Fitting an antibody to a strand of ribosomal protein L7

An exposed protein strand poses two chemical problems at once. Its backbone needs precisely aligned hydrogen-bond partners, while its side chains need neighbours of suitable shape and polarity. The site considered here, on 50S ribosomal protein L7 from Acholeplasmataceae, combined a hydrophobic strand with charged loops, and the binder was an antibody Fv. All structures and effects on binding were computed, and none was measured.

Target sequence, possibly a single domain: MKRLKDTCSPLNLGLAYRAKKLVHGTENSLTAIKSKQATLVIIAADASANTIKKITDKAQFYQIDYLIGFETKILSKAIGKSNIKVVSLLDEGFKKMFI

Starting antibody: VH: QVQLVQSGAEVKKPGSSVKVSCKASGGSISPLLIGWVRQAPGQGLEWVGSVIPLADKTNYARKFQGRVTITADKSSNIAYMELTSLRFEDTAVYYCARANKLIMTSSGRYYPLAMGVWGQGTTVTVSS VL: QSALTQPPSASGSPGQSVTISCTGTYNDFKNLGSVSWYQQHAGKVPKLMIFEDSKRPSGVPDRFSGSKSGNTASLTVSGLQAEDEADYYCSSFDKNLLVLVFGGGTKLTVL

Structure prediction before any mutation:
């Protein structure tokens, strides 16, 4: 039986990014939330309290699902960036890979 | 990286109350679910309840409803579990644990996926 | 009785493989969601070994593997070692009651 590594979910972020079905960063995610283009917002567990509150308040208001998990380093590496604490998926198919 | 450190052992009389603390270090308690699990001597793991500090949401297992209060103080980074009207069968080790992920749906439902970080446990002994 | 049923014990010799089952028994739980496995040595705190059915946290040996089919999850310990002797608990979240459910536990003995 083939074993799956605990990093499989970060690989799906890379796929979503290359498919142009992911935006990254707090401001881009807020825009995607407010326009209801976001299907899932993923927030690093080590993001600042202000960032987490800002994003989760908007996601709740616009009725967008969110996931808090992964660390900043893992989110950033998955899409070839640094210091990315928030990403937003723009596609239902990619959303289902996480929830 | 995140560690959970619990308060020390307690010896209590039947009918009294106990309040156990769980302090997070190396990370915030706030964004993820904090759960409480107990284990009576020689027994399995039993869920007591949880708090999501970010959302001020609590949920208690049916067995403990009315006797347990779980809270979190985000500023001090401490979660608490208080169990009242103690009985002899409440003698157990009480663990706090933090979920590794938290999913929040637009319908207001939530669920953790797994409890990734565990406190060292607090022994509560209920004895006359 | 637990909503998740595990055998009370399992055993194997060093180097062998042992599989521990975890089966949902309630209607609300008959189709298992995300399953986790915890290892607990005597007198120690539980340790997460498997999450999301088959994912392994960093630092957990790759001889621990998880799988799920229908309402049954399995933990397989291959290349069994003496240090694997412990209690093993499966767990899944009850989405209706918003509580984490644990199996009754399996005591794994290394012969």
């Amino acid at each position: 039986m083939k074993r799956l590594k605990d990093t499989c979910s970060p690989l799906n972020l890379g796929l979503a990014y290359r498919a142009k079905k992911l935006v990254h960063g707090t401001e881009n995610s807020l825009t995607a939330i407010k326009s209801k283009q976001a299907t899932l917002v993923i927030i690093a567990a080590d993001a600042s309290a202000n960032t987490i509150k800002k994003i989760t308040d908007k996601a709740q208001f616009y009725q967008i699902d969110y996931l808090i998990g992964f660390e900043t380093k893992i989110l950033s590496k998955a899409i070839g960036k640094s210091n990315i604490k928030v990403v937003s998926l723009l596609d239902e198919g990619f959303k289902k890979m996480f929830i | 990286q995140v560690q959970l450190v619990q308060s020390g052992a307690e010896v209590k009389k039947p009918g009294s109350s106990v309040k156990v603390s769980c302090k997070a270090s190396g990370g915030s308690i706030s964004p993820l679910l904090i759960g409480w699990v107990r284990q009576a001597p020689g027994q399995g793991l039993e869920w007591v309840g949880s708090v999501i500090p970010l959302a001020d949401k609590t949920n208690y297992a049916r067995k403990f409803q009315g006797r347990v209060t779980i809270t979190a103080d985000k500023s001090s980074n401490i979660a608490y579990m208080e169990l009242t009207s103690l009985r002899f069968e409440d003698t157990a080790v009480y663990y706090c644990a933090r979920a590794n992920k938290l999913i929040m749906t637009s319908s207001g439902r939530y669920y953790p996926l797994a409890m990734g970080v565990w406190g060292q446990g607090t022994t509560v002994t209920v004895s006359s | 009785q637990s909503a998740l049923t595990q055998p009370p014990s399992a055993s194997g010799s060093p180097g062998q493989s042992v599989t521990i089952s975890c089966t949902g028994t309630y209607n609300d739980f008959k189709n298992l969601g995300s399953v986790s496995w915890y290892q607990q040595h005597a007198g120690k705190v539980p340790k997460l070994m498997i999450f999301e059915d088959s994912k392994r946290p960093s630092g957990v040996p790759d001889r621990f593997s998880g799988s799920k089919s229908g309402n049954t999850a399995s933990l397989t310990v291959s290349g069994l070692q003496a240090e694997d002797e412990a209690d093993y608990y499966c767990s899944s979240f009850d989405k209706n009651l918003l509580v984490l459910v644990f199996g009754g536990g399996t005591k794994l003995t290394v012969l």

Residues are numbered sequentially along each chain, without an antibody numbering scheme, and antibody residues are labelled heavy or light. At the start, heavy CDR-H3 ran alongside the target strand, with backbone hydrogen bonds from heavy Leu102 to target Ile68 and from heavy Met104 to target Tyr66. Each step mutated the running best, initially this starting antibody.

1. Mutating heavy leucine 102 to proline, in CDR-H3, gave a variant predicted to bind far worse. The leucine had paired its backbone with that of target Ile68, whereas the variant could not be placed reliably on the target. Proline lacks an amide hydrogen and restricts backbone geometry, so it probably disrupted the pairing.

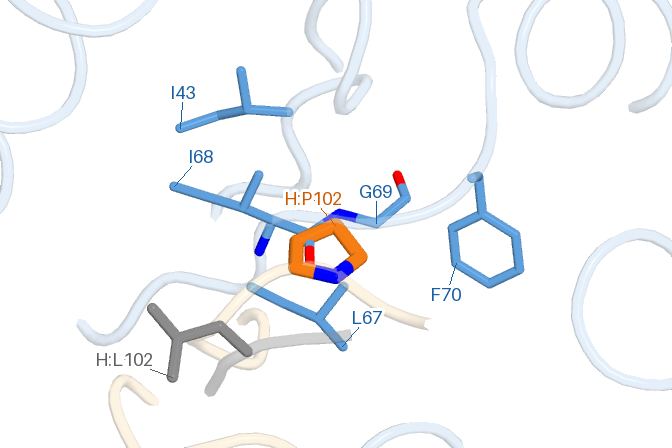
Heavy leucine 102 (gray) to proline (orange), overlaid on the earlier pose beside target Leu67, Ile68 and Gly69 (blue). These views use one predicted model apiece and draw its polar contacts as dashes; the discussion ignores those that don't recur across predictions.

2. After heavy serine 106 to aspartate in CDR-H3 and light proline 57 to asparagine in CDR-L2, predicted binding deteriorated sharply. The serine had touched target Gln63 and hydrogen-bonded to target Asp65, while the proline had no consistent contact. No dependable complex emerged. Repulsion between the two aspartates was a plausible cause, but the mutations were not tested separately.

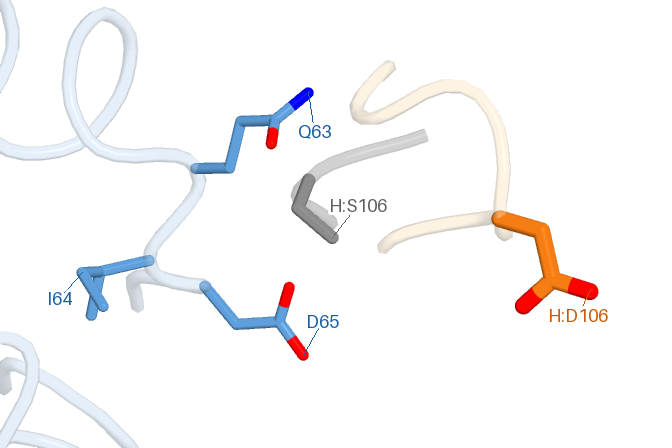
Heavy serine 106 to aspartate, overlaid on the earlier pose near target Gln63, Ile64 and Asp65.

3. According to the prediction, heavy proline 31 to methionine in CDR-H1, with light lysine 55 to threonine in CDR-L2, bound far worse than the running best. The proline had rested against target Ile52 and Ile68, and the lysine had grazed target Asp6 and Ser9. The variant's placement was uncertain. Losing a compact, rigid ring at a hydrophobic patch may have mattered, although either mutation could have contributed.

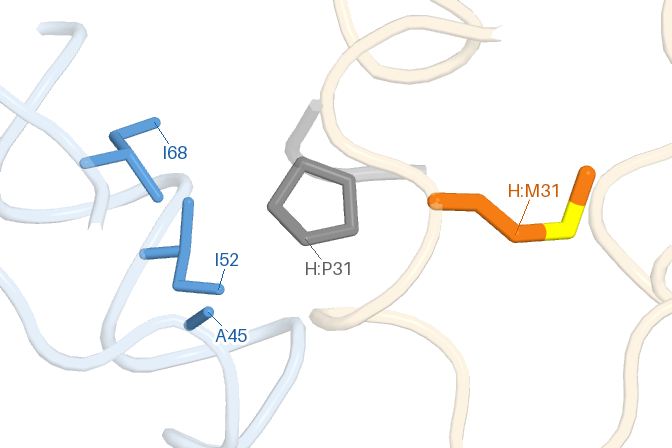
Heavy proline 31 to methionine, overlaid on the earlier pose near target Ala45, Ile52 and Ile68.

4. Light phenylalanine 51 to tyrosine, in the framework, left the modelled complex about as stable as before. The antibody moved somewhat, but neither ring engaged the target consistently, so the added hydroxyl apparently found no useful partner. The mutation was not kept.

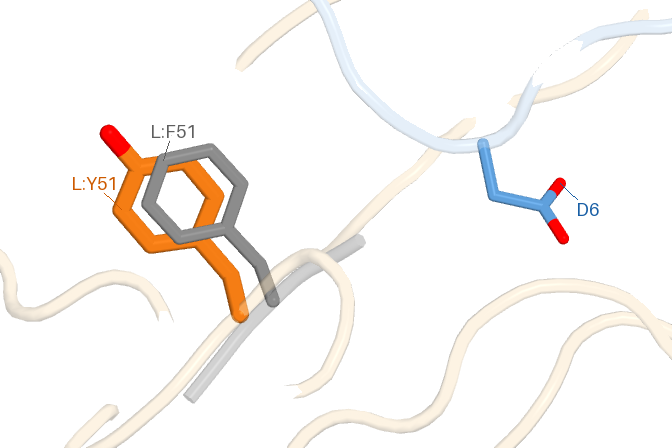
Light phenylalanine 51 to tyrosine, shown with target Asp6.

5. Our model suggested that light phenylalanine 51 to histidine scarcely affected recognition. The smaller, more polar ring also made no lasting contact and was not retained. This position seemed to tolerate different aromatic residues because it contributed little directly to the interface.

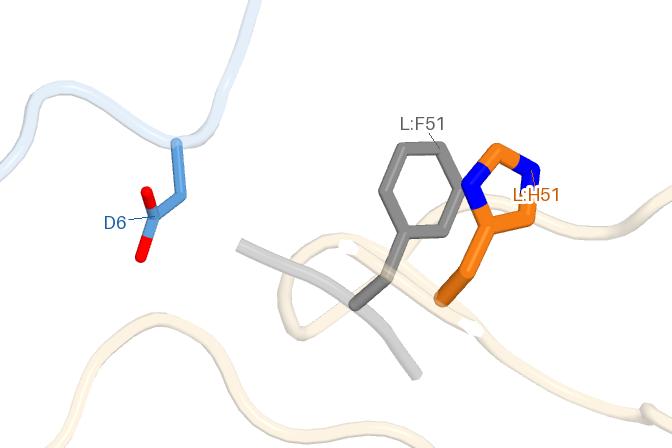
Light phenylalanine 51 to histidine, shown with target Asp6.

6. The next mutation was light glutamate 52 to glutamine, in CDR-L2, and the computed outcome was essentially no change. Unlike the glutamate, the neutral amide settled against target Cys8, and light Lys55 gained a salt bridge to target Asp6. Such surface interactions may barely repay the cost of displacing water. The starting antibody remained the running best.

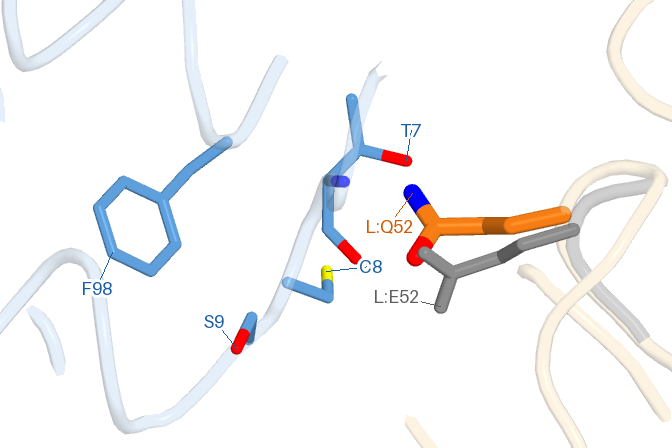
Light glutamate 52 to glutamine, near target Thr7, Cys8 and Ser9.

7. The variant combining heavy leucine 32 to proline in CDR-H1 with heavy serine 106 to valine was predicted to bind much worse. No trustworthy arrangement replaced the leucine's contact with target Ile68 or the serine's bonds to target Asp65. Proline could have distorted its loop, and valine placed a branched hydrocarbon at a polar site, but their effects could not be separated.

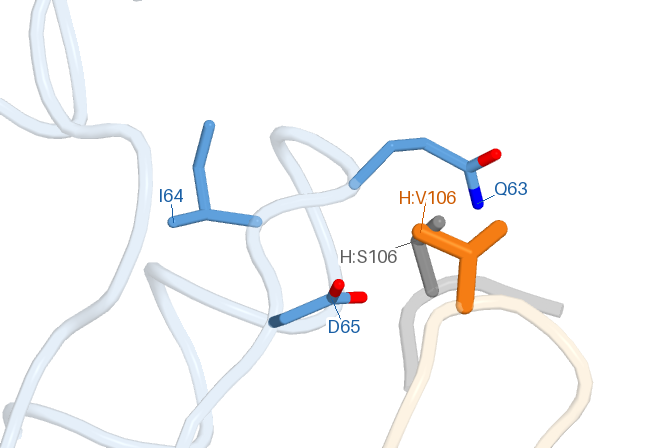
Heavy serine 106 to valine, near target Gln63, Ile64 and Asp65.

8. Predicted binding declined after heavy leucine 102 to phenylalanine. The backbone bond to target Ile68 survived, and the ring added contact with that residue. However, the antibody repositioned: heavy Pro31 and Leu32 lost target Ile68, and heavy Leu54 exchanged target Thr56 for Lys53. The larger side chain appeared to gain its own contact at its neighbours' expense.

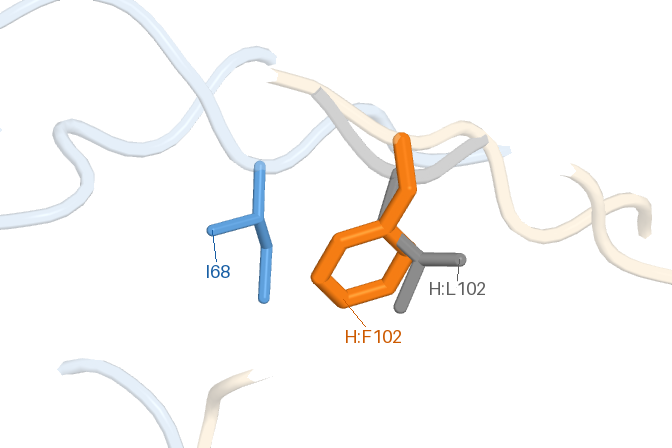
Heavy leucine 102 to phenylalanine, beside target Ile68.

9. According to the prediction, heavy alanine 55 to valine, in CDR-H2, bound better than the running best. Valine just reached target Tyr66, which alanine had not. As the complex adjusted, heavy Leu102 met target Ile68 more closely and heavy Thr105 met target Asp65, while heavy Lys101 left target Phe70 and heavy Ser106 lost a hydrogen bond to target Asp65. The benefit may have come from this reseating as much as from the faint hydrophobic contact. The variant became the running best.

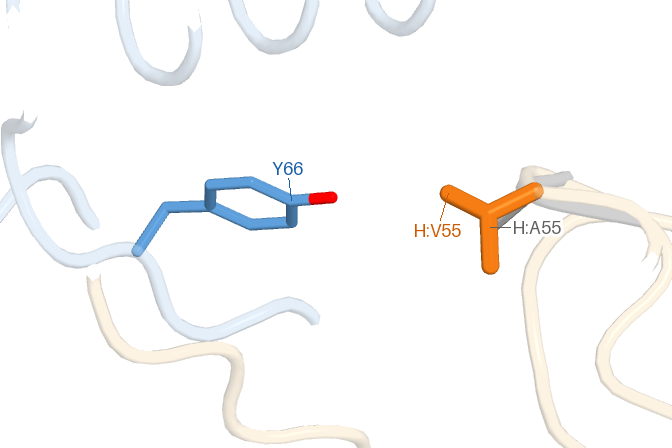
Heavy alanine 55 to valine, beside target Tyr66.

10. Heavy methionine 104 to isoleucine, in CDR-H3, destabilized the modelled complex. Both residues lay against target Tyr66 and bonded to its backbone, but the antibody shifted and heavy Leu102 lost its new packing with target Ile68. Branching close to the backbone may have disturbed this particular fit. The methionine stayed.

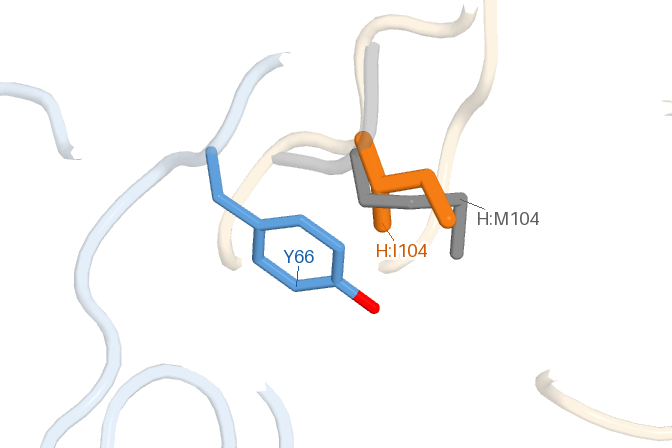
Heavy methionine 104 to isoleucine, beside target Tyr66.

11. Our model suggested that heavy threonine 105 to arginine in CDR-H3, together with light lysine 55 to glutamate, enhanced recognition. Threonine had simply touched target Asp65. Arginine formed a salt bridge with it, lay against target Ile99 and hydrogen-bonded to that residue's backbone, despite approaching the like charge of target Lys95. The light-chain mutation removed a marginal contact with target Ser9. In the adjusted complex, heavy Lys101 gained target Cys8, Gly69 and Phe70, while heavy Leu102 lost its packing with target Ile68. Arginine's reach and charge offered a likely explanation, though its effect was not isolated. Both mutations joined heavy Val55 in the running best.

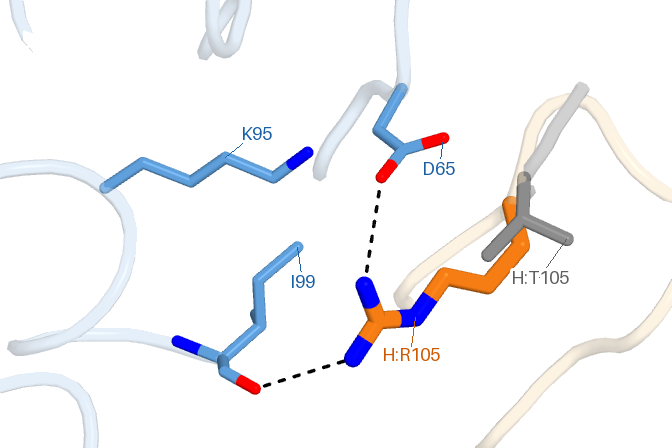
Heavy threonine 105 to arginine, among target Asp65, Lys95 and Ile99.

12. Heavy leucine 32 to isoleucine was paired with heavy serine 106 to asparagine, and the computed outcome was a decline. Isoleucine kept target Ile68 and added Ala45. Asparagine preserved the backbone-mediated bond to target Asp65 but traded the serine's side-chain bond, present again in the running best, for one to the backbone of target Gln63. These contacts did not clearly explain the decline or assign it to either mutation.

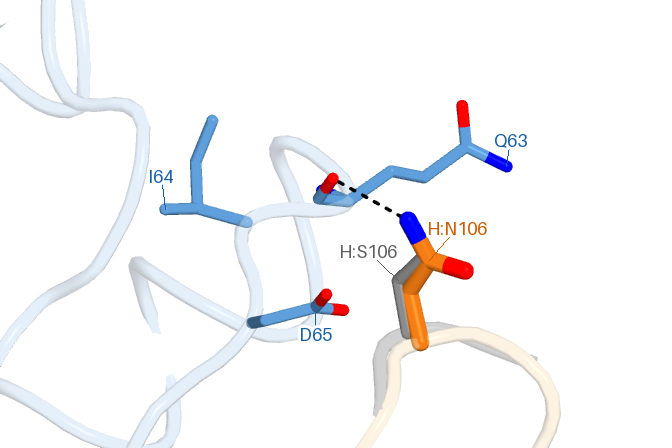
Heavy serine 106 to asparagine, near target Gln63, Ile64 and Asp65.

13. The heavy leucine 102 to glutamate variant was predicted to bind far worse. Its backbone still bonded to target Ile68, but the antibody moved and heavy Lys101 lost target Cys8. A carboxylate beside a hydrophobic strand probably paid a penalty for shedding water without finding a compensating charge.

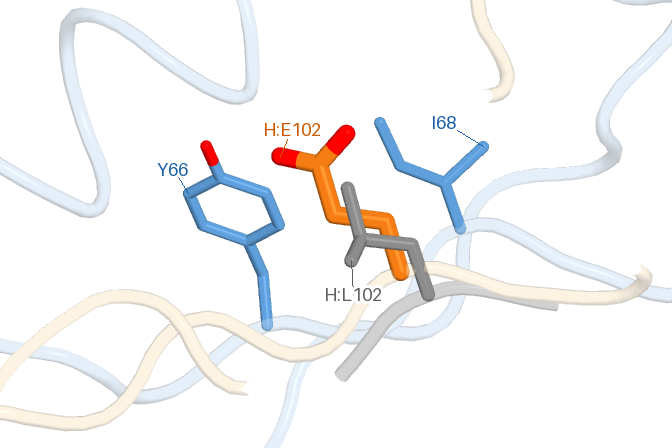
Heavy leucine 102 to glutamate, beside target Tyr66 and Ile68.

14. With heavy leucine 102 to glutamate accompanied by light serine 92 to isoleucine in CDR-L3, predicted binding again deteriorated sharply. Neither light-chain residue engaged the target. The backbone bond to target Ile68 persisted, but a displacement separated heavy Lys101 from target Gly69 and Phe70. Glutamate alone had been enough for a large loss, and the isoleucine did not rescue it.

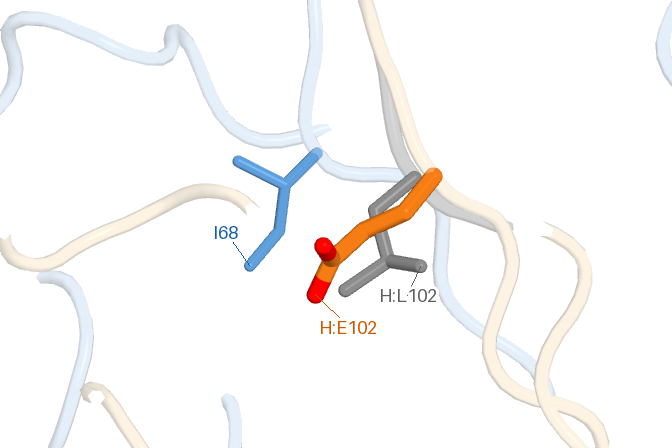
Heavy leucine 102 to glutamate in the double mutant, beside target Ile68.

15. Heavy methionine 104 to isoleucine, repeated in the newer background, was predicted to bind about as well as the running best. The backbone bond and side-chain contact with target Tyr66 both remained. The heavy Leu102 packing lost in step 10 was already absent, which may explain why the same mutation now cost little. It was not adopted.

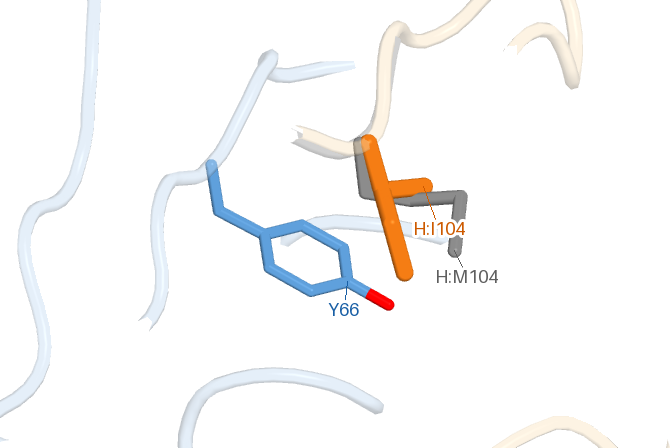
Heavy methionine 104 to isoleucine in the newer background, beside target Tyr66.

16. Heavy serine 106 to histidine, with light leucine 32 to arginine in CDR-L1, left the stability of the modelled complex essentially unchanged. Histidine retained target Gln63 and the backbone-mediated bond to target Asp65, but not the serine's side-chain bond. The antibody resettled, losing the hydrogen bonds from light residue 32 to target Arg3 and from heavy Arg105 to target Ile99. The serine hydroxyl therefore seemed dispensable in this combination. Neither mutation was kept.

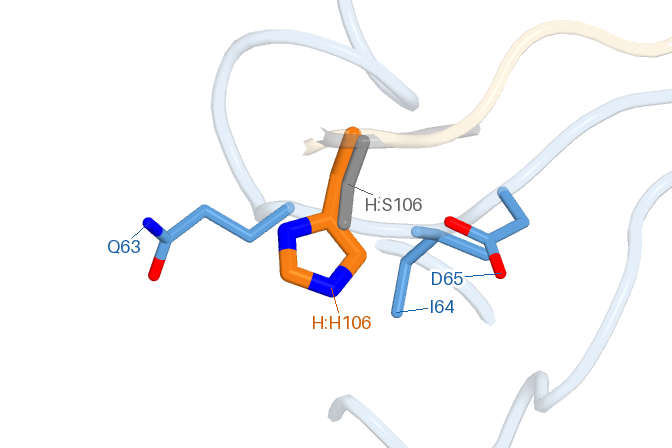
Heavy serine 106 to histidine, near target Gln63, Ile64 and Asp65.

17. Our model suggested that light lysine 95 to tryptophan, in CDR-L3, had little effect on recognition. Tryptophan maintained the contact with target Leu4 but gave up the lysine's contact and salt bridge with target Asp6. Light Ser34 gained a hydrogen bond to that aspartate, perhaps compensating. The running best stood.

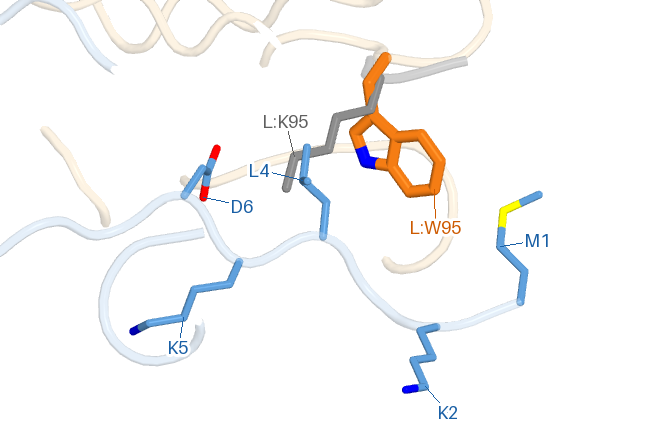
Light lysine 95 to tryptophan, near target Leu4, Lys5 and Asp6.

The best design overall came from step 11 and carried heavy alanine 55 to valine, heavy threonine 105 to arginine and light lysine 55 to glutamate. Its interface was modelled with confidence, and it was predicted to bind far better than the starting antibody.

Final antibody: VH: QVQLVQSGAEVKKPGSSVKVSCKASGGSISPLLIGWVRQAPGQGLEWVGSVIPLVDKTNYARKFQGRVTITADKSSNIAYMELTSLRFEDTAVYYCARANKLIMRSSGRYYPLAMGVWGQGTTVTVSS VL: QSALTQPPSASGSPGQSVTISCTGTYNDFKNLGSVSWYQQHAGKVPKLMIFEDSERPSGVPDRFSGSKSGNTASLTVSGLQAEDEADYYCSSFDKNLLVLVFGGGTKLTVL

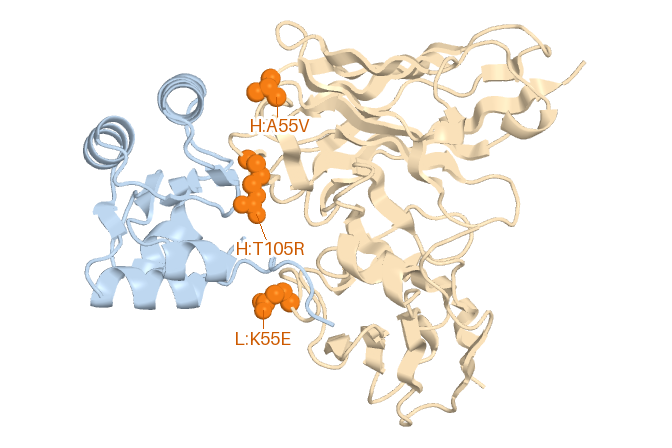
The final complex, with the target pale blue, the antibody pale orange and the mutated side chains as orange spheres.

For this target, the predictions favored a CDR-H3 backbone paired with target Tyr66 and Ile68 through heavy positions 104 and 102, surrounded by hydrophobic side chains of moderate size. Leucine suited heavy 102, and methionine was the more dependable choice at heavy 104. Heavy Ile103 covered target Leu67 and Ile99, while heavy Pro31, Leu32 and Leu54 covered the patch formed by target Ile52, Thr56 and Ile68. Valine was preferred to alanine at heavy 55.

At the edges, the favored design placed a long cation at heavy 105 and a neutral polar residue at heavy 106 beside target Asp65, with heavy Lys101 against target Cys8, Gly69 and Phe70. The light chain met the target loop from Arg3 to Cys8 and tolerated several substitutions without predicted gain. The clearest things to avoid were proline, a negative charge or a bulky ring at heavy 102. Replacing heavy Pro31 or Leu32, or putting aspartate, valine or asparagine at heavy 106, was also disfavored, although that evidence came only from paired mutations.